The target was a helix-turn-helix domain-containing protein from Actinomycetes.

Target sequence: MGTAEKFRMFEDLDEDLPDLLVKLRGKASHKQVAEVAGVRPIRIRELESGVDHPENLKTLGKVLKAYRVRLGVALPTSGR

Starting antibody Fv, with VH and VL each numbered sequentially: VH: QVQLQQSGAELVRPGTSVKISCKASGYTFTDYYMGWVKQRPGHGLEWIGDIDPKDGDTNYNEKFKGKATLTADTSSSTAYMQLSSLTSEDSAVYFCATGKKGKYYWGQGTTLTVSS VL: DIQMTQSSSSFSVSLGDRTTITCKASEDISSRLAWFQQKPGNAPRLLISGASNLKTGVPSRFSGSGSGKDYTLSITSLQTEDVATYYCQQYNDDPLTFGGGTKLEIK

The two are predicted to dock like this:
């Protein structure tokens, strides 16, 4: 008996991802998350503020791993 | 709508302390750092430090350790900065600021004048 | 600490002209640089983050460039409302630090 995985669809990644990250952090401080993710706290603040940077994808990967959350994409249904 | 409302101008004597407030509205106060910035006339901007209102954790510019103390009251969504042992060097405009979703929100500024 | 240097403290430029403002960091800040505009009596306004990312609502005559230690804010077709002081700020590492500012005047 399996439980279906919960998914959240983003309609606007720039607006929705920072909000999700703040929600996932919940009661934890930036310092606590940064320690688990293996990044400096200023990188968590940068990510949650929605400020763009090329390294944000790497930081995001580490943070999502710390939250035990996976990121996926929905592919178009059209042919190849 | 995000708003940061600071307390009014202060005229104080050297050697005293002052406490400047920054009341946040339009967002979840505990979710974002609150920073503080000093601006002296004819000079640039200096970052004083910031506070995580969720747990009160602070991060100070070393230049302001012992001068500034940052606190937050989550029940009133208000951040505070206390400046101690005031001198004429502390005469400045002080801003609170926070970053959210690629935007930066600033209080209106609080003018502090330290005069004998 | 990362020192931010804006070599020009002020200069005058004619309406409609192009101007550039430079900012040098004491070490590589990986394009973690913001530009702020401040008019007298007002709080600063964020124009650009990430060295080149123009913020929503900022006129397209503003642009930013640079990498490593060297960064530039460009304003084309200068308008009267562009009279202000411009600050760069690094957010690569704490403590956050600002340049000394560049005051732009129109003659």
């Amino acid at each position: 008996m399996g439980t279906a995985e919960k998914f959240r669809m983003f309609e606007d990644l720039d607006e929705d991802l920072p909000d999700l990250l703040v929600k996932l952090r919940g009661k934890a401080s930036h310092k606590q998350v940064a320690e688990v993710a293996g990044v400096r706290p200023i990188r968590i603040r940068e990510l949650e503020s929605g400020v763009d940077h090329p390294e944000n994808l790497k930081t995001l990967g580490k943070v999502l791993k710390a939250y035990r959350v996976r990121l996926g994409v929905a592919l178009p249904t059209s042919g190849r | 709508q995000v708003q940061l409302q600071q307390s009014g101008a202060e005229l104080v004597r050297p050697g005293t302390s002052v406490k400047i407030s920054c009341k946040a509205s339009g967002y979840t106060f505990t979710d974002y750092y609150m920073g503080w910035v000093k601006q002296r006339p004819g000079h640039g901007l200096e970052w004083i430090g910031d506070i995580d209102p969720k747990d009160g954790d602070t991060n100070y510019n070393e230049k302001f350790k012992g001068k500034a103390t940052l606190t937050a009251d989550t029940s009133s969504s208000t951040a505070y900065m206390q400046l101690s042992s005031l001198t004429s060097e502390d005469s400045a405009v002080y801003f609170c600021a926070t970053g959210k979703k690629g935007k930066y929100y600033w209080g209106q500024g609080t003018t502090l004048t330290v005069s004998s | 600490d990362i020192q931010m240097t804006q070599s020009s403290s002020s200069f005058s430029v004619s309406l409609g002209d192009r101007t550039t403002i430079t900012c040098k960091a004491s070490e590589d800040i990986s394009s973690r640089l913001a530009w702020f505009q401040q008019k007298p009596g007002n709080a600063p306004r964020l124009l650009i983050s990430g060295a080149s990312n123009l913020k929503t609502g900022v006129p397209s005559r503003f642009s930013g460039s640079g990498s490593g230690k060297d960064y530039t804010l460009s304003i084309t077709s200068l308008q009267t409302e562009d009279v202000a002081t411009y600050y760069c700020q690094q957010y690569n590492d704490d403590p956050l630090t600002f340049g000394g500012g560049t005051k732009l005047e129109i003659k």

All structures and binding outcomes described here were computational predictions, and none was measured.

## Step 1: VH K101R

In the starting design, which served as the first template, VH K101 of CDR-H3 formed salt bridges with target E15 and D19 and a backbone hydrogen bond with target S49. The predicted effect of K101R on target engagement was negligible, and the template was kept.

Arginine preserved all three interactions and lay more closely against D19. Either long, positive side chain appeared to suit this acidic patch.

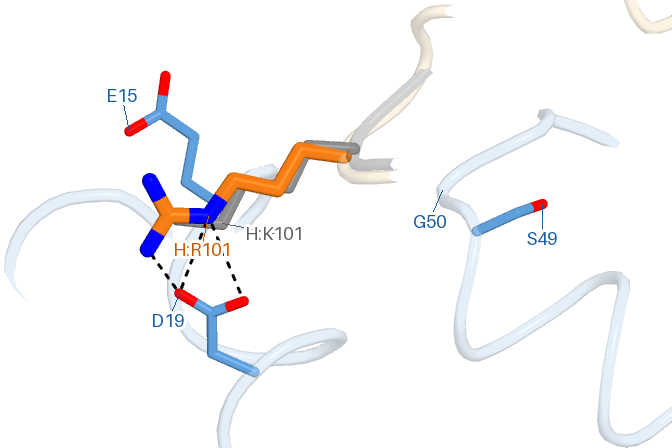
VH K101R near target E15, D19 and S49, with the old side chain in gray, the new one in orange and target residues in blue. In every panel, a dashed line is a polar contact in that particular model; the discussion ignores those that don't recur across predictions.

## Step 2: VL S31D

VL S31, in CDR-L1, only grazed target H53. When S31D was compared with the template, its predicted binding was judged equivalent, and the mutation was not retained.

Aspartate made the same marginal contact. The position probably lay too far toward the rim for an added charge to matter.

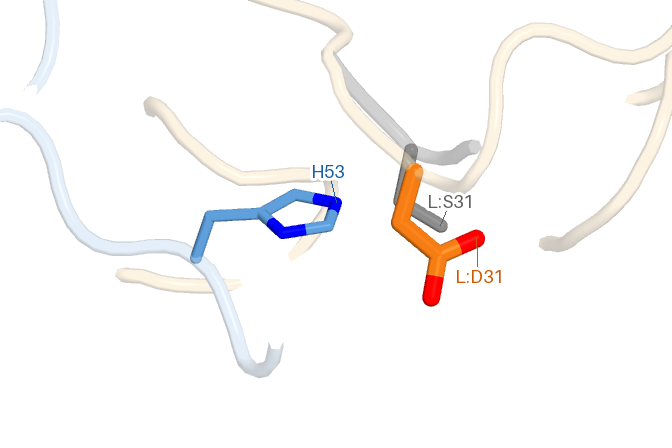
VL S31D beside target H53.

## Step 3: VH D31E

VH D31, in CDR-H1, rested against target V22 and hydrogen-bonded through its backbone to target R25. In the D31E variant, the modelled interaction kept about the same strength, so the template stood.

Glutamate still touched V22, but it lost the R25 bond and brought its charge near target D19. VH Y32 and K101 gained hydrogen bonds, while VH D55 lost one. These gains and losses may have cancelled.

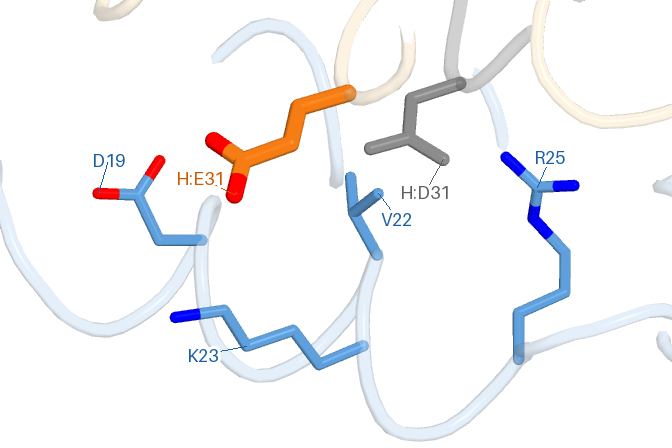
VH D31E with target D19, V22 and R25.

## Step 4: VL D93N

VL D93, in CDR-L3, formed a salt bridge with target R40. Built from the template, the D93N variant was predicted to be neither a stronger nor a weaker binder and was set aside.

Asparagine replaced the salt bridge with a hydrogen bond to the same arginine. A neutral polar partner seemed sufficient for R40.

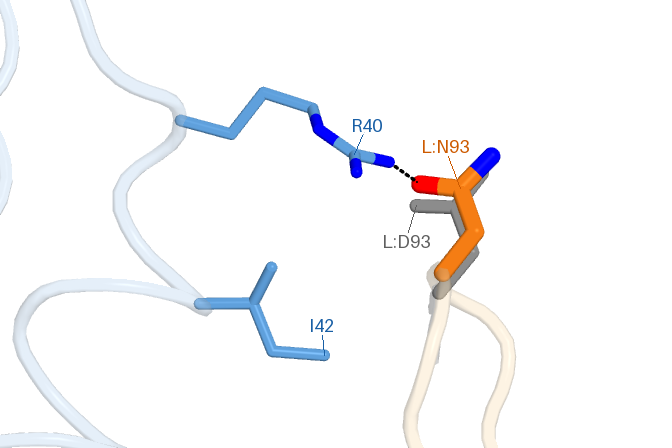
VL D93N near target R40 and I42.

## Step 5: VH D52L

VH D52, in CDR-H2, was hydrogen-bonded to target H30. D52L improved predicted target engagement, and the variant became the template.

Leucine only brushed target R25 and H30. VH Y33 now supplied a hydrogen bond to H30, and VL D93 settled against target R40. However, VH D31 lost its bond to R25, and VH K54 lost contacts with target G26 and K27. The benefit may have come from rearranged neighbors, although the contacts did not clearly explain it.

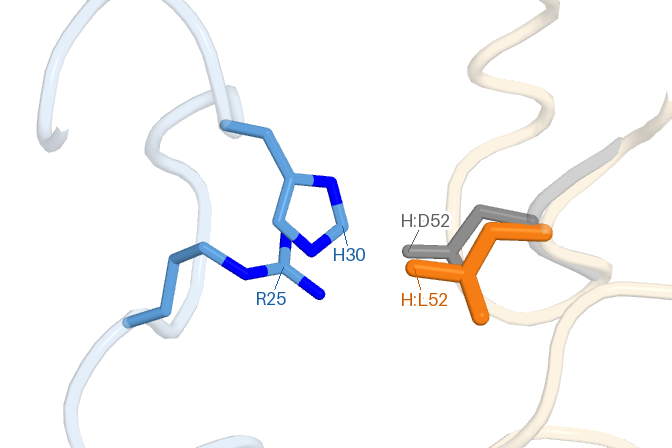
VH D52L near target R25 and H30, with the old binder laid onto the new pose.

## Step 6: VH Y33H/L52D

VH Y33, in CDR-H1, lay against target H30 and R45 and hydrogen-bonded to H30, whereas VH L52 made only glancing contacts. Against the template, the predicted binding of Y33H/L52D was judged better, and both mutations were carried forward.

The pose shifted. H33 kept the R45 contact, and D52 bonded to the backbone of H30. The contacts of VH D31 and K54 lost in the previous step returned, although VH D50 gave up its salt bridge with R45.

Because L52D restored the original residue, this design differed from the start only by Y33H. Histidine was therefore favored over tyrosine when aspartate occupied position 52, perhaps because the smaller ring let the surrounding loops settle more comfortably.

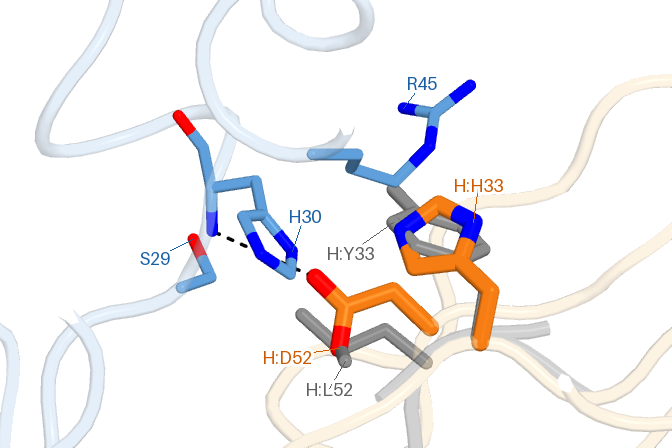
VH Y33H/L52D with target S29, H30 and R45, with the old binder laid onto the new pose.

## Step 7: VH D57R and VL R32Y

VH D57, in CDR-H2, had only a faint contact with target K31. VL R32, in CDR-L1, formed salt bridges with target E46 and E55, hydrogen-bonded to target H53 and lay along target R43 despite their like charges. With D57R/R32Y, the modelled interaction was greatly weakened, and the template was kept.

Y32 still touched R43 and H53, but both salt bridges and the hydrogen bond vanished. R57 bonded to the backbone of target K27 and A28 while approaching the positive R25. The pose moved, and VH D31 lost its hold on target V22 and R25. Losing the salt bridges was a plausible cause, but the two mutations could not be separated.

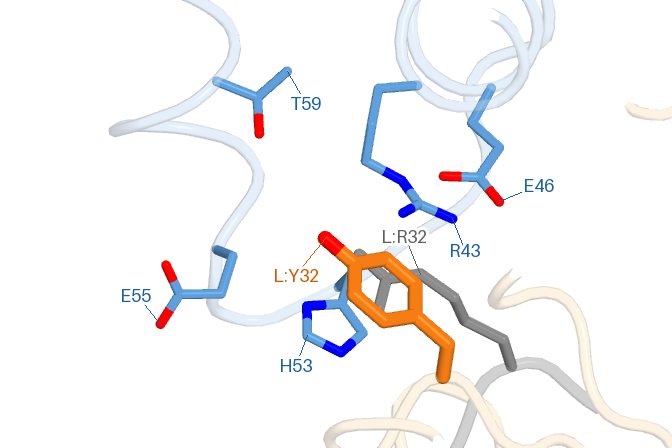
VL R32Y among target R43, E46, H53 and E55.

## Step 8: VL R32V/Y91F

VL R32 bridged the two target glutamates, while VL Y91, in CDR-L3, touched target V51 and bonded through its backbone to target R43. The R32V/Y91F variant was predicted to be a weaker binder than the template and was dropped.

Valine reached only target H53, and F91 was left with slight contacts. VL S30 and N92 also lost backbone hydrogen bonds, to target H53 and R40 respectively. New contacts from VH K101 apparently could not offset this loosening of VL, to which either mutation might have contributed.

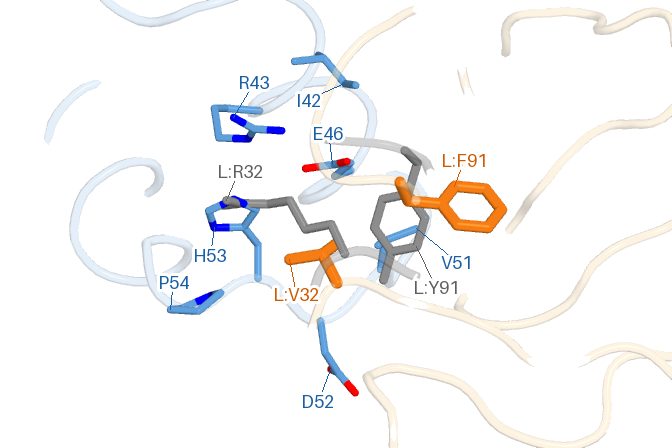
VL R32V/Y91F with target R43, E46, V51 and H53.

## Step 9: VH D52Y

In the template, VH D52 bonded to the backbone of target H30. D52Y reduced predicted engagement and was not adopted.

Tyrosine lay against target R25 and H30, but the hydrogen bond disappeared, the pose shifted and VH D31 lost its contacts with target V22 and R25. Since leucine had helped earlier, when position 33 was still tyrosine, loss of the acid alone was an unlikely explanation. The bulk of the ring, or the different neighbor, may have mattered more.

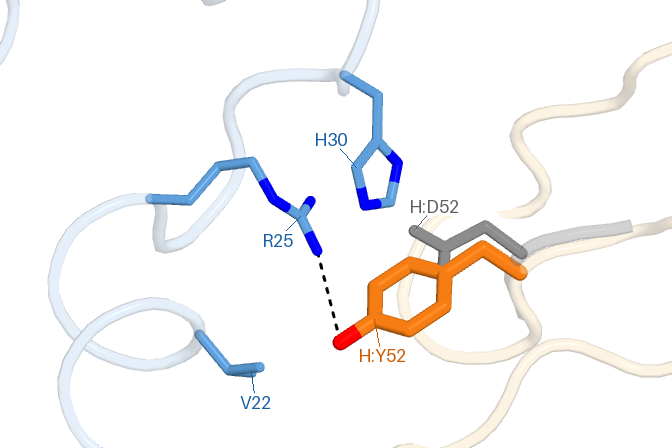
VH D52Y near target V22, R25 and H30, with the old binder laid onto the new pose.

## Step 10: VL R32T/L96I

VL R32 held target E46, E55 and H53, whereas VL L96, in CDR-L3, scarcely reached target I42. The predicted binding of R32T/L96I was judged far worse than that of the template, which remained in place.

Threonine touched target H53 and P54 but neither glutamate, and I96 made no stable contact. VL S30 again lost its bond to H53. Given how little L96 had touched, the missing arginine was the likelier cause, although an indirect effect of L96I remained possible.

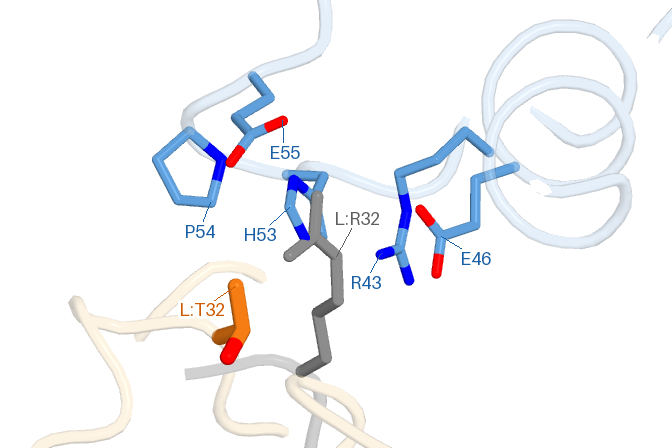
VL R32T with target E46, H53, P54 and E55.

## Step 11: VH D55P and VL S49P

VH D55, in CDR-H2, touched and hydrogen-bonded to target S29, and the framework residue VL S49 rested on target V51. In the D55P/S49P variant, the predicted strength of the interaction was preserved, and the template did not change.

Each proline stayed against the same partner, although P55 could not make the hydrogen bond. VH K54 lost its bonds to the backbone of target G26 and A28, but also escaped the like charge of R25, while VH D52 gained contacts with S29 and H30. CDR-H2 seemed able to trade one set of contacts for another.

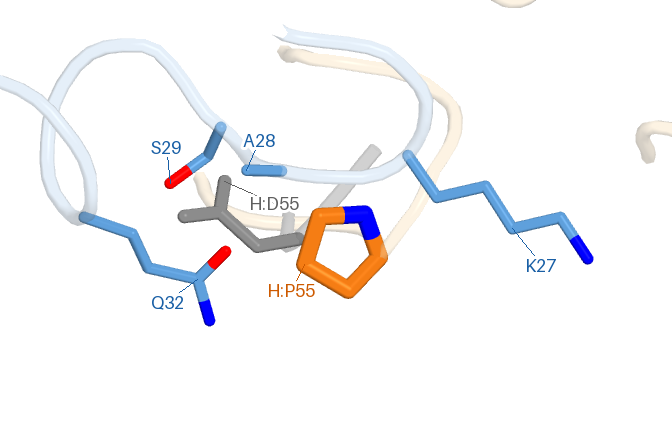
VH D55P beside target K27, A28 and S29, with the old binder laid onto the new pose.

## Step 12: VL R32N

This mutation changed only VL R32, the partner of target E46, E55 and H53. The R32N variant was predicted to bind far more weakly than the template and was discarded.

No reliable pose emerged, so new contacts could not be described. The result isolated position 32 and suggested that a short, neutral polar side chain could not replace the reach and charge of arginine.

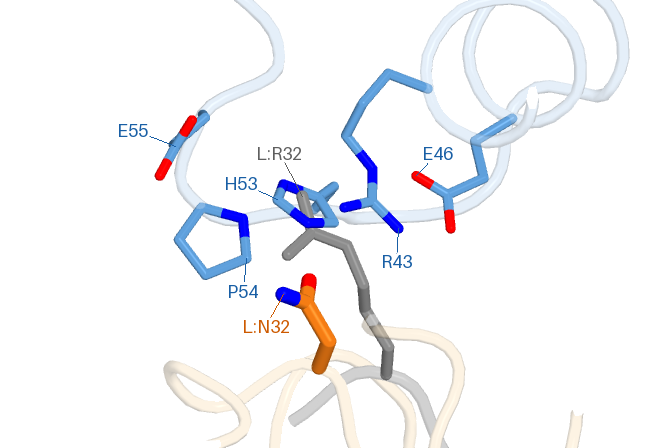
VL R32N with target R43, E46, H53 and E55.

## Step 13: VH H33R and VL Y91F

VH H33 lay against target R45, and VL Y91 contacted target V51 and R43. Together, H33R/Y91F lowered predicted engagement, and neither was retained.

R33 still touched R45 but placed one positive charge beside another, and VH D31 and D52 lost their bonds to target R25 and H30. F91 kept the backbone bond to R43 but no longer rested on V51. Repulsion was a reasonable suspect, yet Y91F was never tested alone and could have shared the cost.

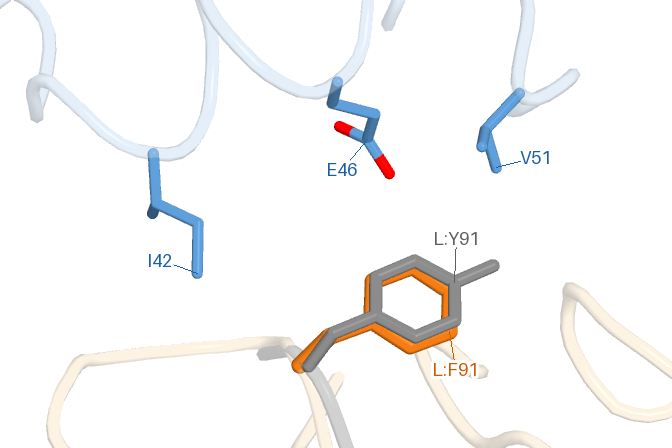
VL Y91F near target I42, E46 and V51.

## Step 14: VL R32W

Here tryptophan replaced VL R32, which lay along target R43 and H53 and paired with E46 and E55. The predicted binding of R32W was judged far worse, and the template was kept.

The modelling gave no trustworthy arrangement of the complex. Size alone evidently did not suffice. Like every other replacement tried here, tryptophan lacked the positive charge that the two glutamates appeared to require.

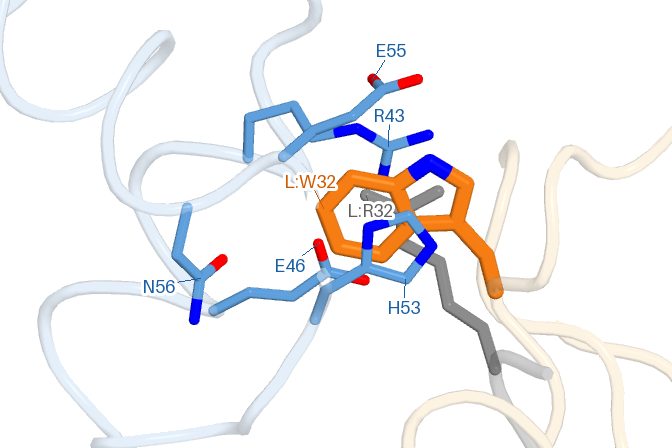
VL R32W with target R43, E46, H53 and E55.

## Step 15: VH G99I/G102A

In CDR-H3, VH G99 had no persistent target contact, while VH G102 shared a backbone hydrogen bond with target S49. In the G99I/G102A variant, the modelled interaction was strengthened, and both mutations entered the template.

I99 now rested against S49, A102 kept the backbone bond, and VH K101 regained its own backbone bond to that residue. VL Y91 also gained contact with target E46, while VH D52 and K54 lost some contacts around target residues 28 to 30. Replacing two glycines may have filled space and stiffened the loop in a suitable shape, but neither mutation could be credited alone.

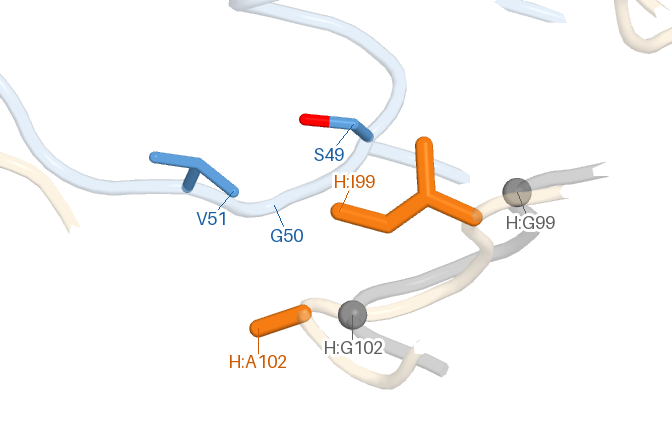
VH G99I/G102A with target S49, G50 and V51.

## What the predictions favored

The best design overall carried VH Y33H/G99I/G102A with an unchanged VL. It was predicted to bind far better than the start, and its interface was modelled with confidence.

Final sequence: VH: QVQLQQSGAELVRPGTSVKISCKASGYTFTDYHMGWVKQRPGHGLEWIGDIDPKDGDTNYNEKFKGKATLTADTSSSTAYMQLSSLTSEDSAVYFCATIKKAKYYWGQGTTLTVSS VL: DIQMTQSSSSFSVSLGDRTTITCKASEDISSRLAWFQQKPGNAPRLLISGASNLKTGVPSRFSGSGSGKDYTLSITSLQTEDVATYYCQQYNDDPLTFGGGTKLEIK

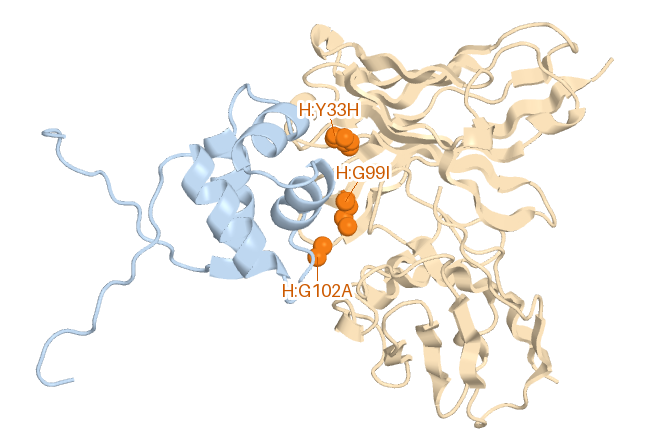
The whole final complex, with the target in pale blue, the binder in pale orange and side chains that differ from the start as orange spheres.

The clearest preference was for arginine at VL 32, spanning target E46 and E55 and bonding to H53. Every variant lacking it fared worse, usually by a wide margin. Target E15 and D19 accepted either lysine or arginine at VH 101. Around target S49, the predictions favored CDR-H3 backbone hydrogen bonds, with isoleucine at VH 99 and alanine at VH 102 as a pair.

Target R45 was met by histidine at VH 33 and by a salt bridge from VL D94, which was never varied. Target R43 bonded to the backbone of VL Y91 and N92, and R40 accepted either aspartate or asparagine at VL 93. VL 31 and VH 31 and 55 tolerated the changes tried, while the preference at VH 52 seemed to depend on size and surroundings.

Above all, the predictions argued against neutral residues at VL 32. They also disfavored tyrosine at VH 52 and, less certainly because these were tested only in pairs, arginine at VH 33 or 57 near the target's own arginines and phenylalanine at VL 91.